The binder covers a surface of dynein axonemal assembly factor 10 (dnaaf10), from Dictyostelium discoideum, that is built from strands and loops. It includes the aromatic residues Y30, F110, W192 and W283, the basic K46 and R86, and a stretch of small residues from T48 to S53.

Target sequence: MSALGESNNKQNGKEILHNYVTKKLTSQPYSCQWIPTSCSVVTVGKKTSGGISKGDIKIHQLEFDDTSGDPKLNLVYENEFTNPFRCLSFFKQANQLQQQDNRKFITGDFNGQISEWDSDICDIPIWGVKGAHQGSISAIDAYADNLVVCGGKDGTIKVYDTRIKPNSANDNNGNNSSPISTFEQTNKSNCWSICTNDNNIIAGFENGDLNIYNLKTNSIQSTTKLNGGICSIDSNDRSNILNQFLITTNKSFISIASFNNNNNNNIEFKDYDINKEPNQTIWSGIYSPWNKKDNENIFTIAQGDGSVSMYRDDCKLIDKVLVSDLPILSLDYSKDRKGLLCCISLKKQLSILISPC

Starting nanobody: EVQLVESGGGLVQAGGSLRLFCAASSFTFSSWSMAWLRQAPGKRREWVALISEGGDTDYADSVKDRFTISRDNAKNTVSLQMNSLKPEDTAIYFCATRTEEIYPESRDIFDYWGQGTQVTVSS

Backbone model:
């Protein structure tokens, strides 16, 4: 399936990063990701009516008007649930462009529950854990077919295997499966971000702590402290997440970290100021899966000023677009259509962007 | 639909005091975080004070020890007592609210906003 990013909006013969289509939603999304092997986007968030907040899941399909060819986002599924959702993750693969046809995703909600969903039938979760965290879940990441890592307000990191079914005989109060690993913090700082594969977890915290855990030894491998809360973490290589990873912060800067292959405790951080205004939140940052030439990596960040910006991994700006006058909270690259991104804003908007890659 | 209405703005001399009120039209007011923000001419909107659903307060450094936020859940109101006012406090003051904390940063992120009330501090 070819990318819909065919260049119809050029300046001076160059493809530019631009807003392709935007739709106002009837609820506030907090996270968005593309459904694998599709042109559809899942958004999760909250719907508030009469001061009561409920969770919702929406699925929009990118379509084109038969007459004009203009893009539109068609709402093809929505449903409401008891708890508002904060975050979502599809299962990431070692090779992000050769996805297995796994179309399941995990949600974390404001009440400490994780749930697994089949994106083809989202009426009832197919697996879940009530009380995975005390308080809200701010970060979740899933890998391969079954690995789920979550973190939140209670400062813990918990690891789950979705192949382990809830067992009512072992759960006297209807509680679900126990985690296969738990990592605790003495300072109980809120966990804001997680990036995982089957060997390591990288976790970022409100107080600026950045922790790397070894899943094989079930222990902390490294700790570092940055001068800002860690808003998001993404790796350039899901088969080796320590190769290079992008850290966004709430203090107007990002950090690009890389690891010495001969020493897992020797991580070099390069910080880059992104915004001249102090204390600006860079809500999300992700690497493009498409442009993997000669160790060159391209990433895109979403900022609290409503902008989305693309950079090379030496932090030279490629392009920037203003998408909203309110923060952009979440963005995702399509793994099926080169150059397509989705993002959501605090202005209840879902946008599809086209990028030069 | 939630509506927030500010009142109590006006003109005051430097060193004076003013009390702002915000009335909310919702029966679930007690489970919301409430905030005051302000916008001076030519400047970005900035938060001023926050009071959580549990009554915990937080203040911007520029107003700490001079301003006091409080809430009255029985009347569905939040107020901002502003003492020792300075000309740089001149701004449109907005009441705002949210039902859930959104990480990584929630101080400037609110679901509902009032229309604002003008405060002018003369020298």
């Amino acid at each position: 399936m070819s990318a819909l990013g065919e260049s119809n909006n050029k300046q001076n013969g160059k493809e530019i990063l631009h807003n392709y289509v935007t739709k106002k939603l009837t609820s506030q999304p907090y996270s968005c990701q593309w459904i694998p092997t599709s042109c559809s986007v899942v958004t999760v968030g909250k719907k508030t009516s009469g001061g009561i907040s409920k969770g919702d899941i929406k699925i929009h399909q990118l379509e084109f008007d038969d007459t004009s060819g203009d893009p539109k986002l068609n709402l093809v599924y929505e449903n409401e649930f008891t708890n508002p959702f904060r975050c979502l993750s599809f299962f990431k693969q070692a090779n992000q462009l050769q996805q297995q046809d796994n179309r399941k995703f995990i949600t974390g909600d404001f009440n400490g529950q994780i749930s697994e969903w089949d994106s083809d039938i989202c009426d009832i979760p197919i697996w879940g854990v009530k009380g995975a965290h005390q308080g809200s879940i701010s970060a979740i990441d899933a890998y391969a077919d079954n690995l789920v890592v979550c973190g939140g307000k209670d400062g813990t990191i918990k690891v789950y295997d979705t192949r382990i079914k809830p067992n009512s005989a072992n759960d006297n109060n209807g509680n679900n499966s126990s985690p296969i690993s738990t990592f605790e913090q003495t300072n109980k700082s809120n966990c804001w971000s997680i990036c995982t594969n089957d060997n390591n977890i990288i976790a970022g915290f409100e107080n600026g702590d950045l922790n790397i855990y070894n899943l094989k030894t079930n222990s902390i491998q490294s700790t570092t402290k940055l001068n800002g809360g860690i808003c998001s973490i993404d790796s350039n290589d899901r088969s080796n997440i320590l190769n290079q990873f992008l850290i966004t912060t709430n203090k107007s800067f990002i950090s690009i970290a890389s690891f010495n292959n001969n020493n897992n405790n020797n991580i070099e951080f390069k910080d880059y100021d992104i915004n001249k205004e102090p204390n600006q939140t860079i809500w999300s940052g992700i690497y493009s899966p498409w442009n993997k030439k000669d160790n060159e990596n391209i990433f895109t960040i979403a900022q609290g000023d409503g902008s989305v910006s693309m950079y090379r991994d030496d932090c030279k700006l490629i392009d920037k677009v203003l998408v909203s006058d309110l923060p952009i909270l979440s963005l995702d690259y399509s793994k099926d259509r080169k150059g397509l991104l989705c993002c959501i804003s605090l202005k209840k908007q879902l946008s599809i962007l086209i990028s030069p890659c | 639909e939630v509506q927030l209405v500010e009142s109590g703005g006006g003109l005051v001399q430097a060193g004076g005091s003013l009390r702002l009120f915000c009335a909310a039209s919702s029966f679930t007011f007690s489970s919301w975080s409430m905030a005051w923000l302000r916008q001076a001419p030519g400047k970005r909107r900035e938060w001023v004070a926050l009071i959580s659903e549990g009554g915990d307060t937080d203040y911007a450094d520029s107003v700490k020890d001079r301003f006091t936020i409080s809430r009255d859940n029985a009347k569905n109101t939040v107020s901002l007592q502003m003492n020792s006012l300075k000309p740089e406090d001149t701004a449109i003051y907005f009441c705002a609210t949210r039902t859930e904390e959104i990480y990584p940063e929630s101080r400037d992120i609110f679901d509902y906003w009032g229309q604002g009330t003008q405060v002018t501090v003369s020298s």

Every structure and outcome here is computed, and none comes from a binding experiment. Numbering runs sequentially along each chain, not by an antibody scheme. All replacements lie in the binder's CDR3 loop, and each design is compared with the parent sequence, the best so far.

## Design 1

What do E to M at position 101 and P to W at position 104 do?

Prediction: The pair is deleterious. Neither this design nor the parent sequence is placed reliably on the target, so contacts cannot say why.

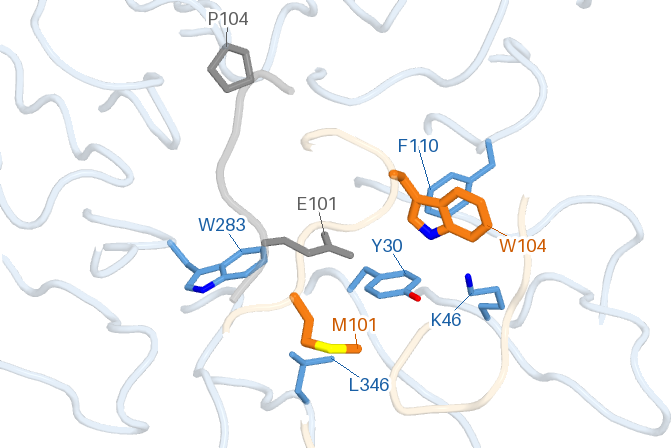
Positions 101 (E to M) and 104 (P to W), old binder overlaid on the new pose, with old side chains gray, new ones orange and target Y30, K46, F110, W283 and L346 blue. Each close-up shows one of several predicted models, with close polar atoms joined by dashes; a bond that most other predictions lack is treated as absent in the text.

## Design 2

How does P to D at position 104 fare?

Prediction: Modelled binding is reduced. The pose remains uncertain, though losing proline's ring may loosen the loop.

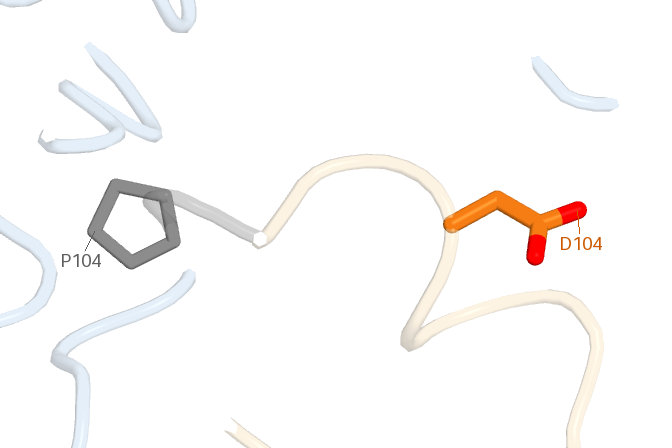
P to D at position 104, old binder overlaid on the new pose.

## Design 3

What about P to F at position 104?

Prediction: This replacement is deleterious, again without a dependable pose. Acidic and aromatic side chains both fall short, suggesting that proline's shape matters.

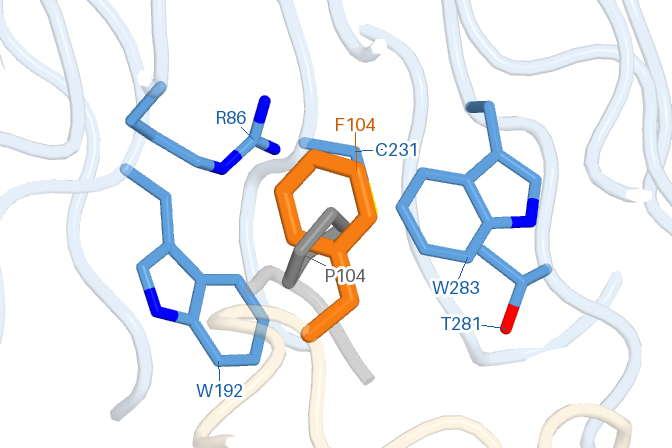
P to F at position 104, with target R86, W192, C231, T281 and W283.

## Design 4

What follows from E to D at both positions 101 and 105?

Prediction: Computed binding is improved, and this becomes the parent sequence. A credible pose emerges: binder D105 hydrogen-bonds to target T281 and rests against it and W283, while binder D101 grazes target F110. Shorter acids may fit better while keeping their charge, but neither can be credited alone.

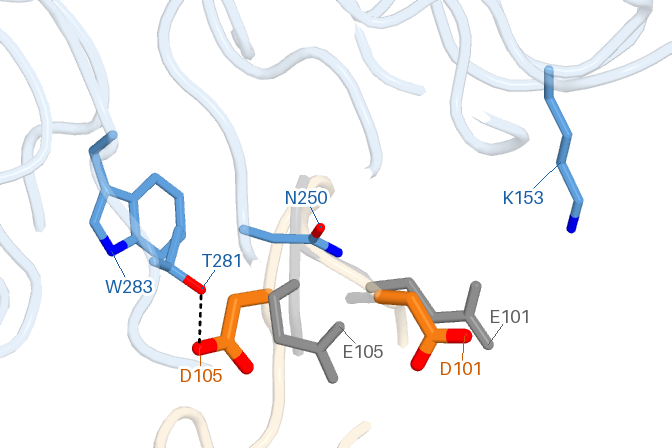
E to D at positions 101 and 105, with target K153, N250, T281 and W283.

## Design 5

What does Y to N at position 112 do?

Prediction: It is strongly deleterious. The tyrosine lies against target G51 and hydrogen-bonds to its backbone; with asparagine, the binder's placement becomes uncertain. Glycine leaves backbone exposed, which probably suits a flat ring with a hydroxyl.

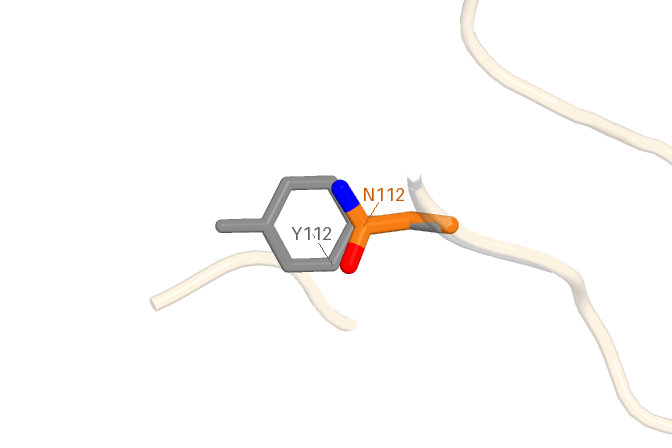
Y to N at position 112, old binder overlaid on the new pose.

## Design 6

And D to S at position 101?

Prediction: Expected binding is greatly reduced, and no reliable pose remains. The aspartate's glancing contact with target F110 does not explain so large an effect.

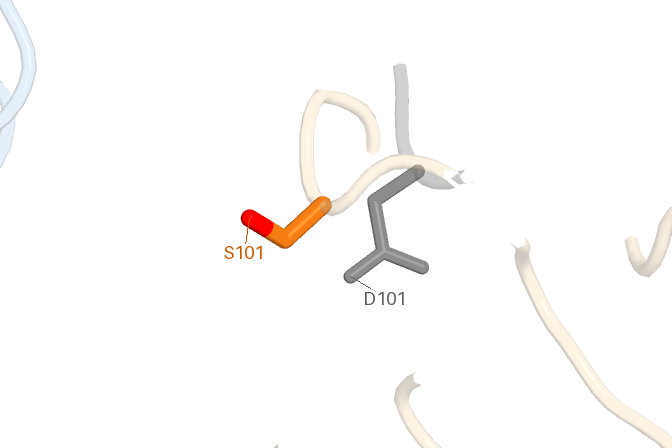
D to S at position 101.

## Design 7

How do E to S at position 100 and I to V at position 109 fare?

Prediction: Together they are strongly deleterious. In the parent sequence, binder E100 forms a salt bridge with target K46 and leans on F110, while binder I109 meets target L346. The shorter side chains may not reach these partners, but the new pose is uncertain and their effects cannot be separated.

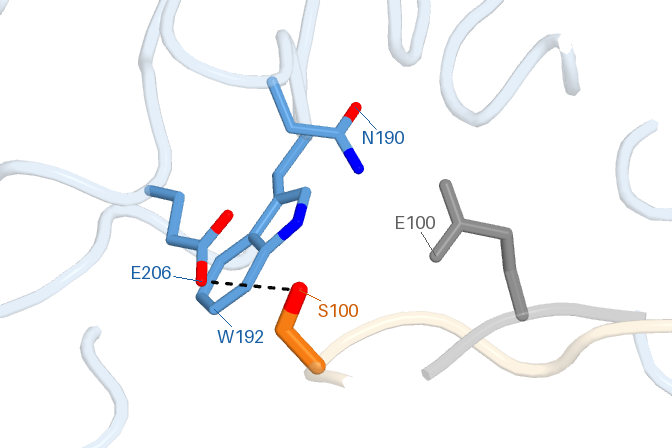
E to S at position 100, old binder overlaid on the new pose, with target N190, W192 and E206.

## Design 8

What comes of R to H at position 107?

Prediction: Modelled binding is reduced. Arginine hydrogen-bonds to the backbone of target N279. Histidine, perhaps too short to reach that loop, leaves the pose in doubt.

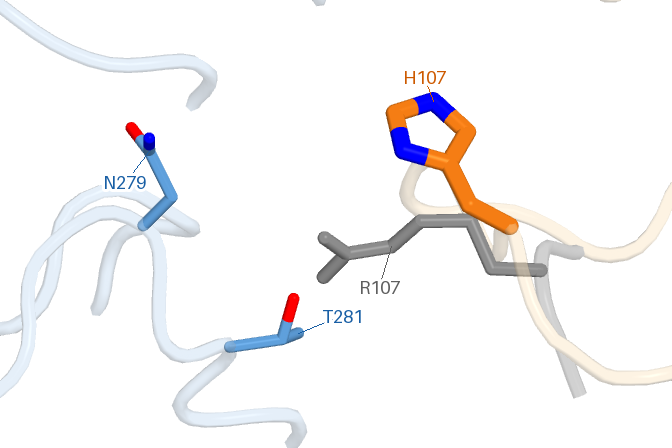
R to H at position 107, with target N279 and T281.

## Design 9

What about D to F at position 101?

Prediction: The replacement is strongly deleterious. A light touch on target F110 gives way to an unresolved pose. Since small serine and bulky phenylalanine both do poorly, aspartate's charge or its influence on loop shape may matter.

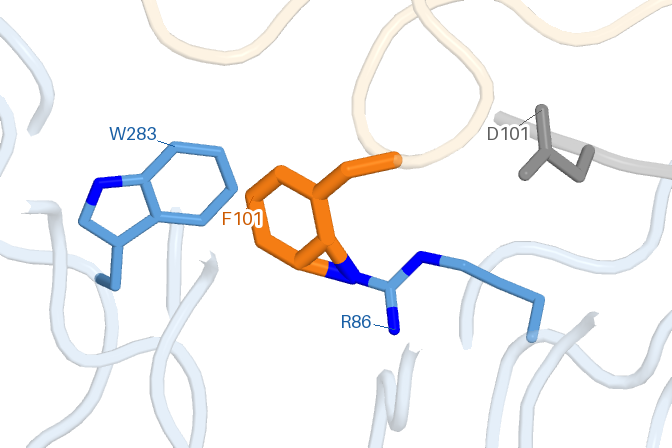
D to F at position 101, old binder overlaid on the new pose, with target R86 and W283.

## Design 10

What do E to Q at position 100 and D to Y at position 108 do?

Prediction: The pair is beneficial and is carried forward. Binder Q100 trades the salt bridge with target K46 for a hydrogen bond and stays against F110, so charge seems dispensable here. Binder D108 only skims target P327 and L346, and Y108 makes no lasting contact. Elsewhere, binder W32 gains contact with target G51, and binder I109 with target W283, so the benefit may be indirect.

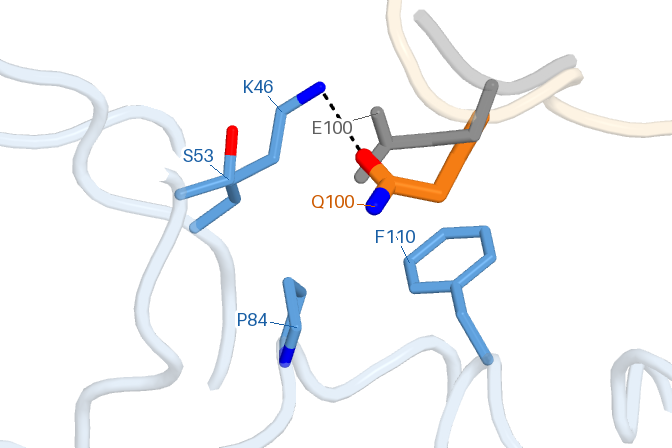
E to Q at position 100, with target K46, S53, P84 and F110.

## Design 11

What follows from T to D at position 99 and I to V at position 102?

Prediction: Computed binding is greatly improved, giving a new parent sequence. Binder D99 keeps threonine's hydrogen bond to target S53 and adds a salt bridge with K46. Valine, like isoleucine, nestles against target Y30, R86, F110 and W283. The new charge pair is a plausible cause, though neither replacement is tested alone.

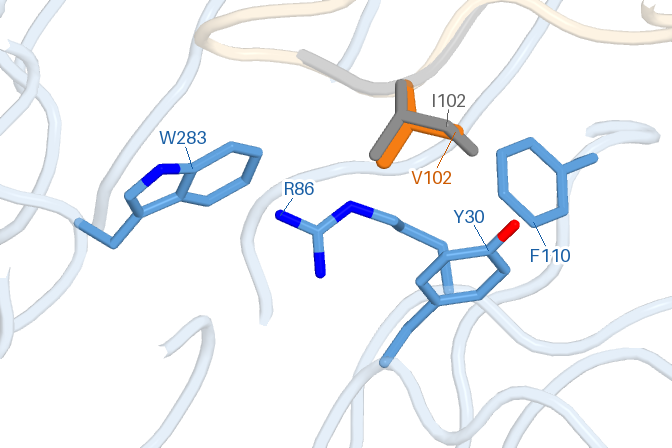
I to V at position 102, with target Y30, R86, F110 and W283.

## Design 12

How do D to T at position 99 and D to S at position 111 fare?

Prediction: Expected binding is greatly reduced. Both salt bridges to target K46 disappear, as do hydrogen bonds to S53 and T48. Binder T99 holds no stable contact, and S111 only brushes the lysine. Binder V2, W32 and Y103 also lose contacts, and a new salt bridge from binder R44 to target D305 does not compensate. Target K46 appears to favor acidic partners.

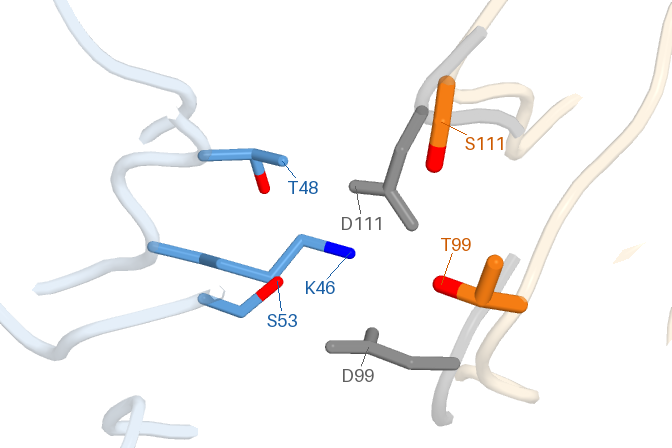
D to T at position 99 and D to S at position 111, with target K46, T48 and S53.

## Design 13

What about P to T at position 104 with R to N at position 107?

Prediction: The combination is strongly deleterious and has no trustworthy pose. In the parent sequence, proline sits against target W192, C231 and W283, and arginine reaches the backbone of target N279. Polar threonine may suit that nonpolar patch poorly, and asparagine may lack the reach.

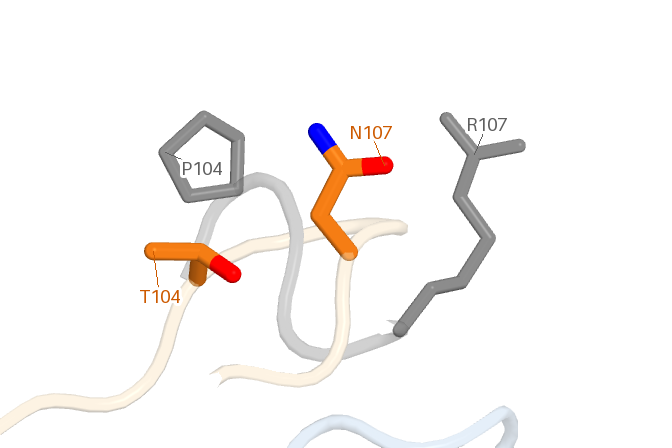
P to T at position 104 and R to N at position 107, old binder overlaid on the new pose.

## Design 14

What comes of D to L at position 99 and P to W at position 104?

Prediction: Modelled binding is greatly reduced, and the placement becomes unreliable. Leucine cannot reproduce aspartate's bonds to target K46 and S53, and tryptophan may crowd proline's site at target W192 and W283. Either or both could be responsible.

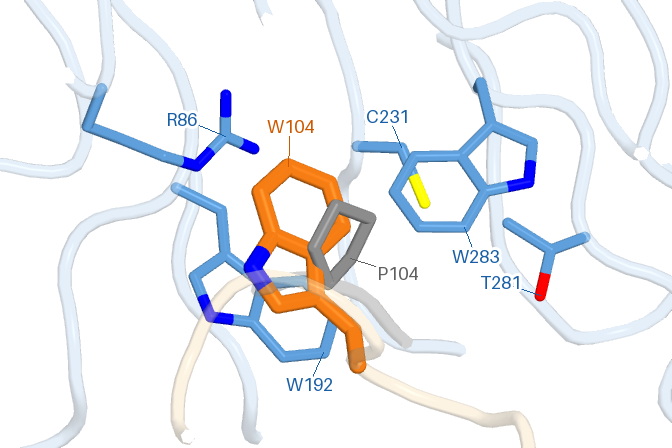
P to W at position 104, with target R86, W192, C231, T281 and W283.

## What does this target want from a binder?

Design 11 is the best overall, with predicted binding greatly improved over the start. It carries the new residues D99, Q100, D101, V102, D105 and Y108.

Final sequence: EVQLVESGGGLVQAGGSLRLFCAASSFTFSSWSMAWLRQAPGKRREWVALISEGGDTDYADSVKDRFTISRDNAKNTVSLQMNSLKPEDTAIYFCATRDQDVYPDSRYIFDYWGQGTQVTVSS

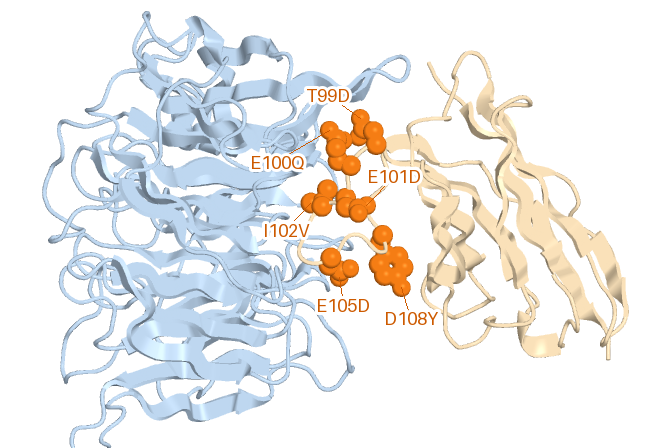
The final complex, target pale blue and binder pale orange, with side chains that differ from the start as orange spheres.

The predictions favor acids at binder positions 99 and 111 around target K46, with a hydrogen-bonding partner at 100 that can be neutral. Against the target's aromatic residues they favor compact nonpolar side chains, valine at 102 and proline at 104, with binder Y103 and I109 alongside. Binder D105, R107 and Y112 supply hydrogen bonds to the target's loops, and aspartate is preferred at 101 despite its faint contact. Several of these preferences rest on paired replacements or modelled contacts alone.

The predictions argue against replacing binder P104, putting serine or phenylalanine at 101, shortening the side chains at 107 or 112, and removing both acids that face target K46.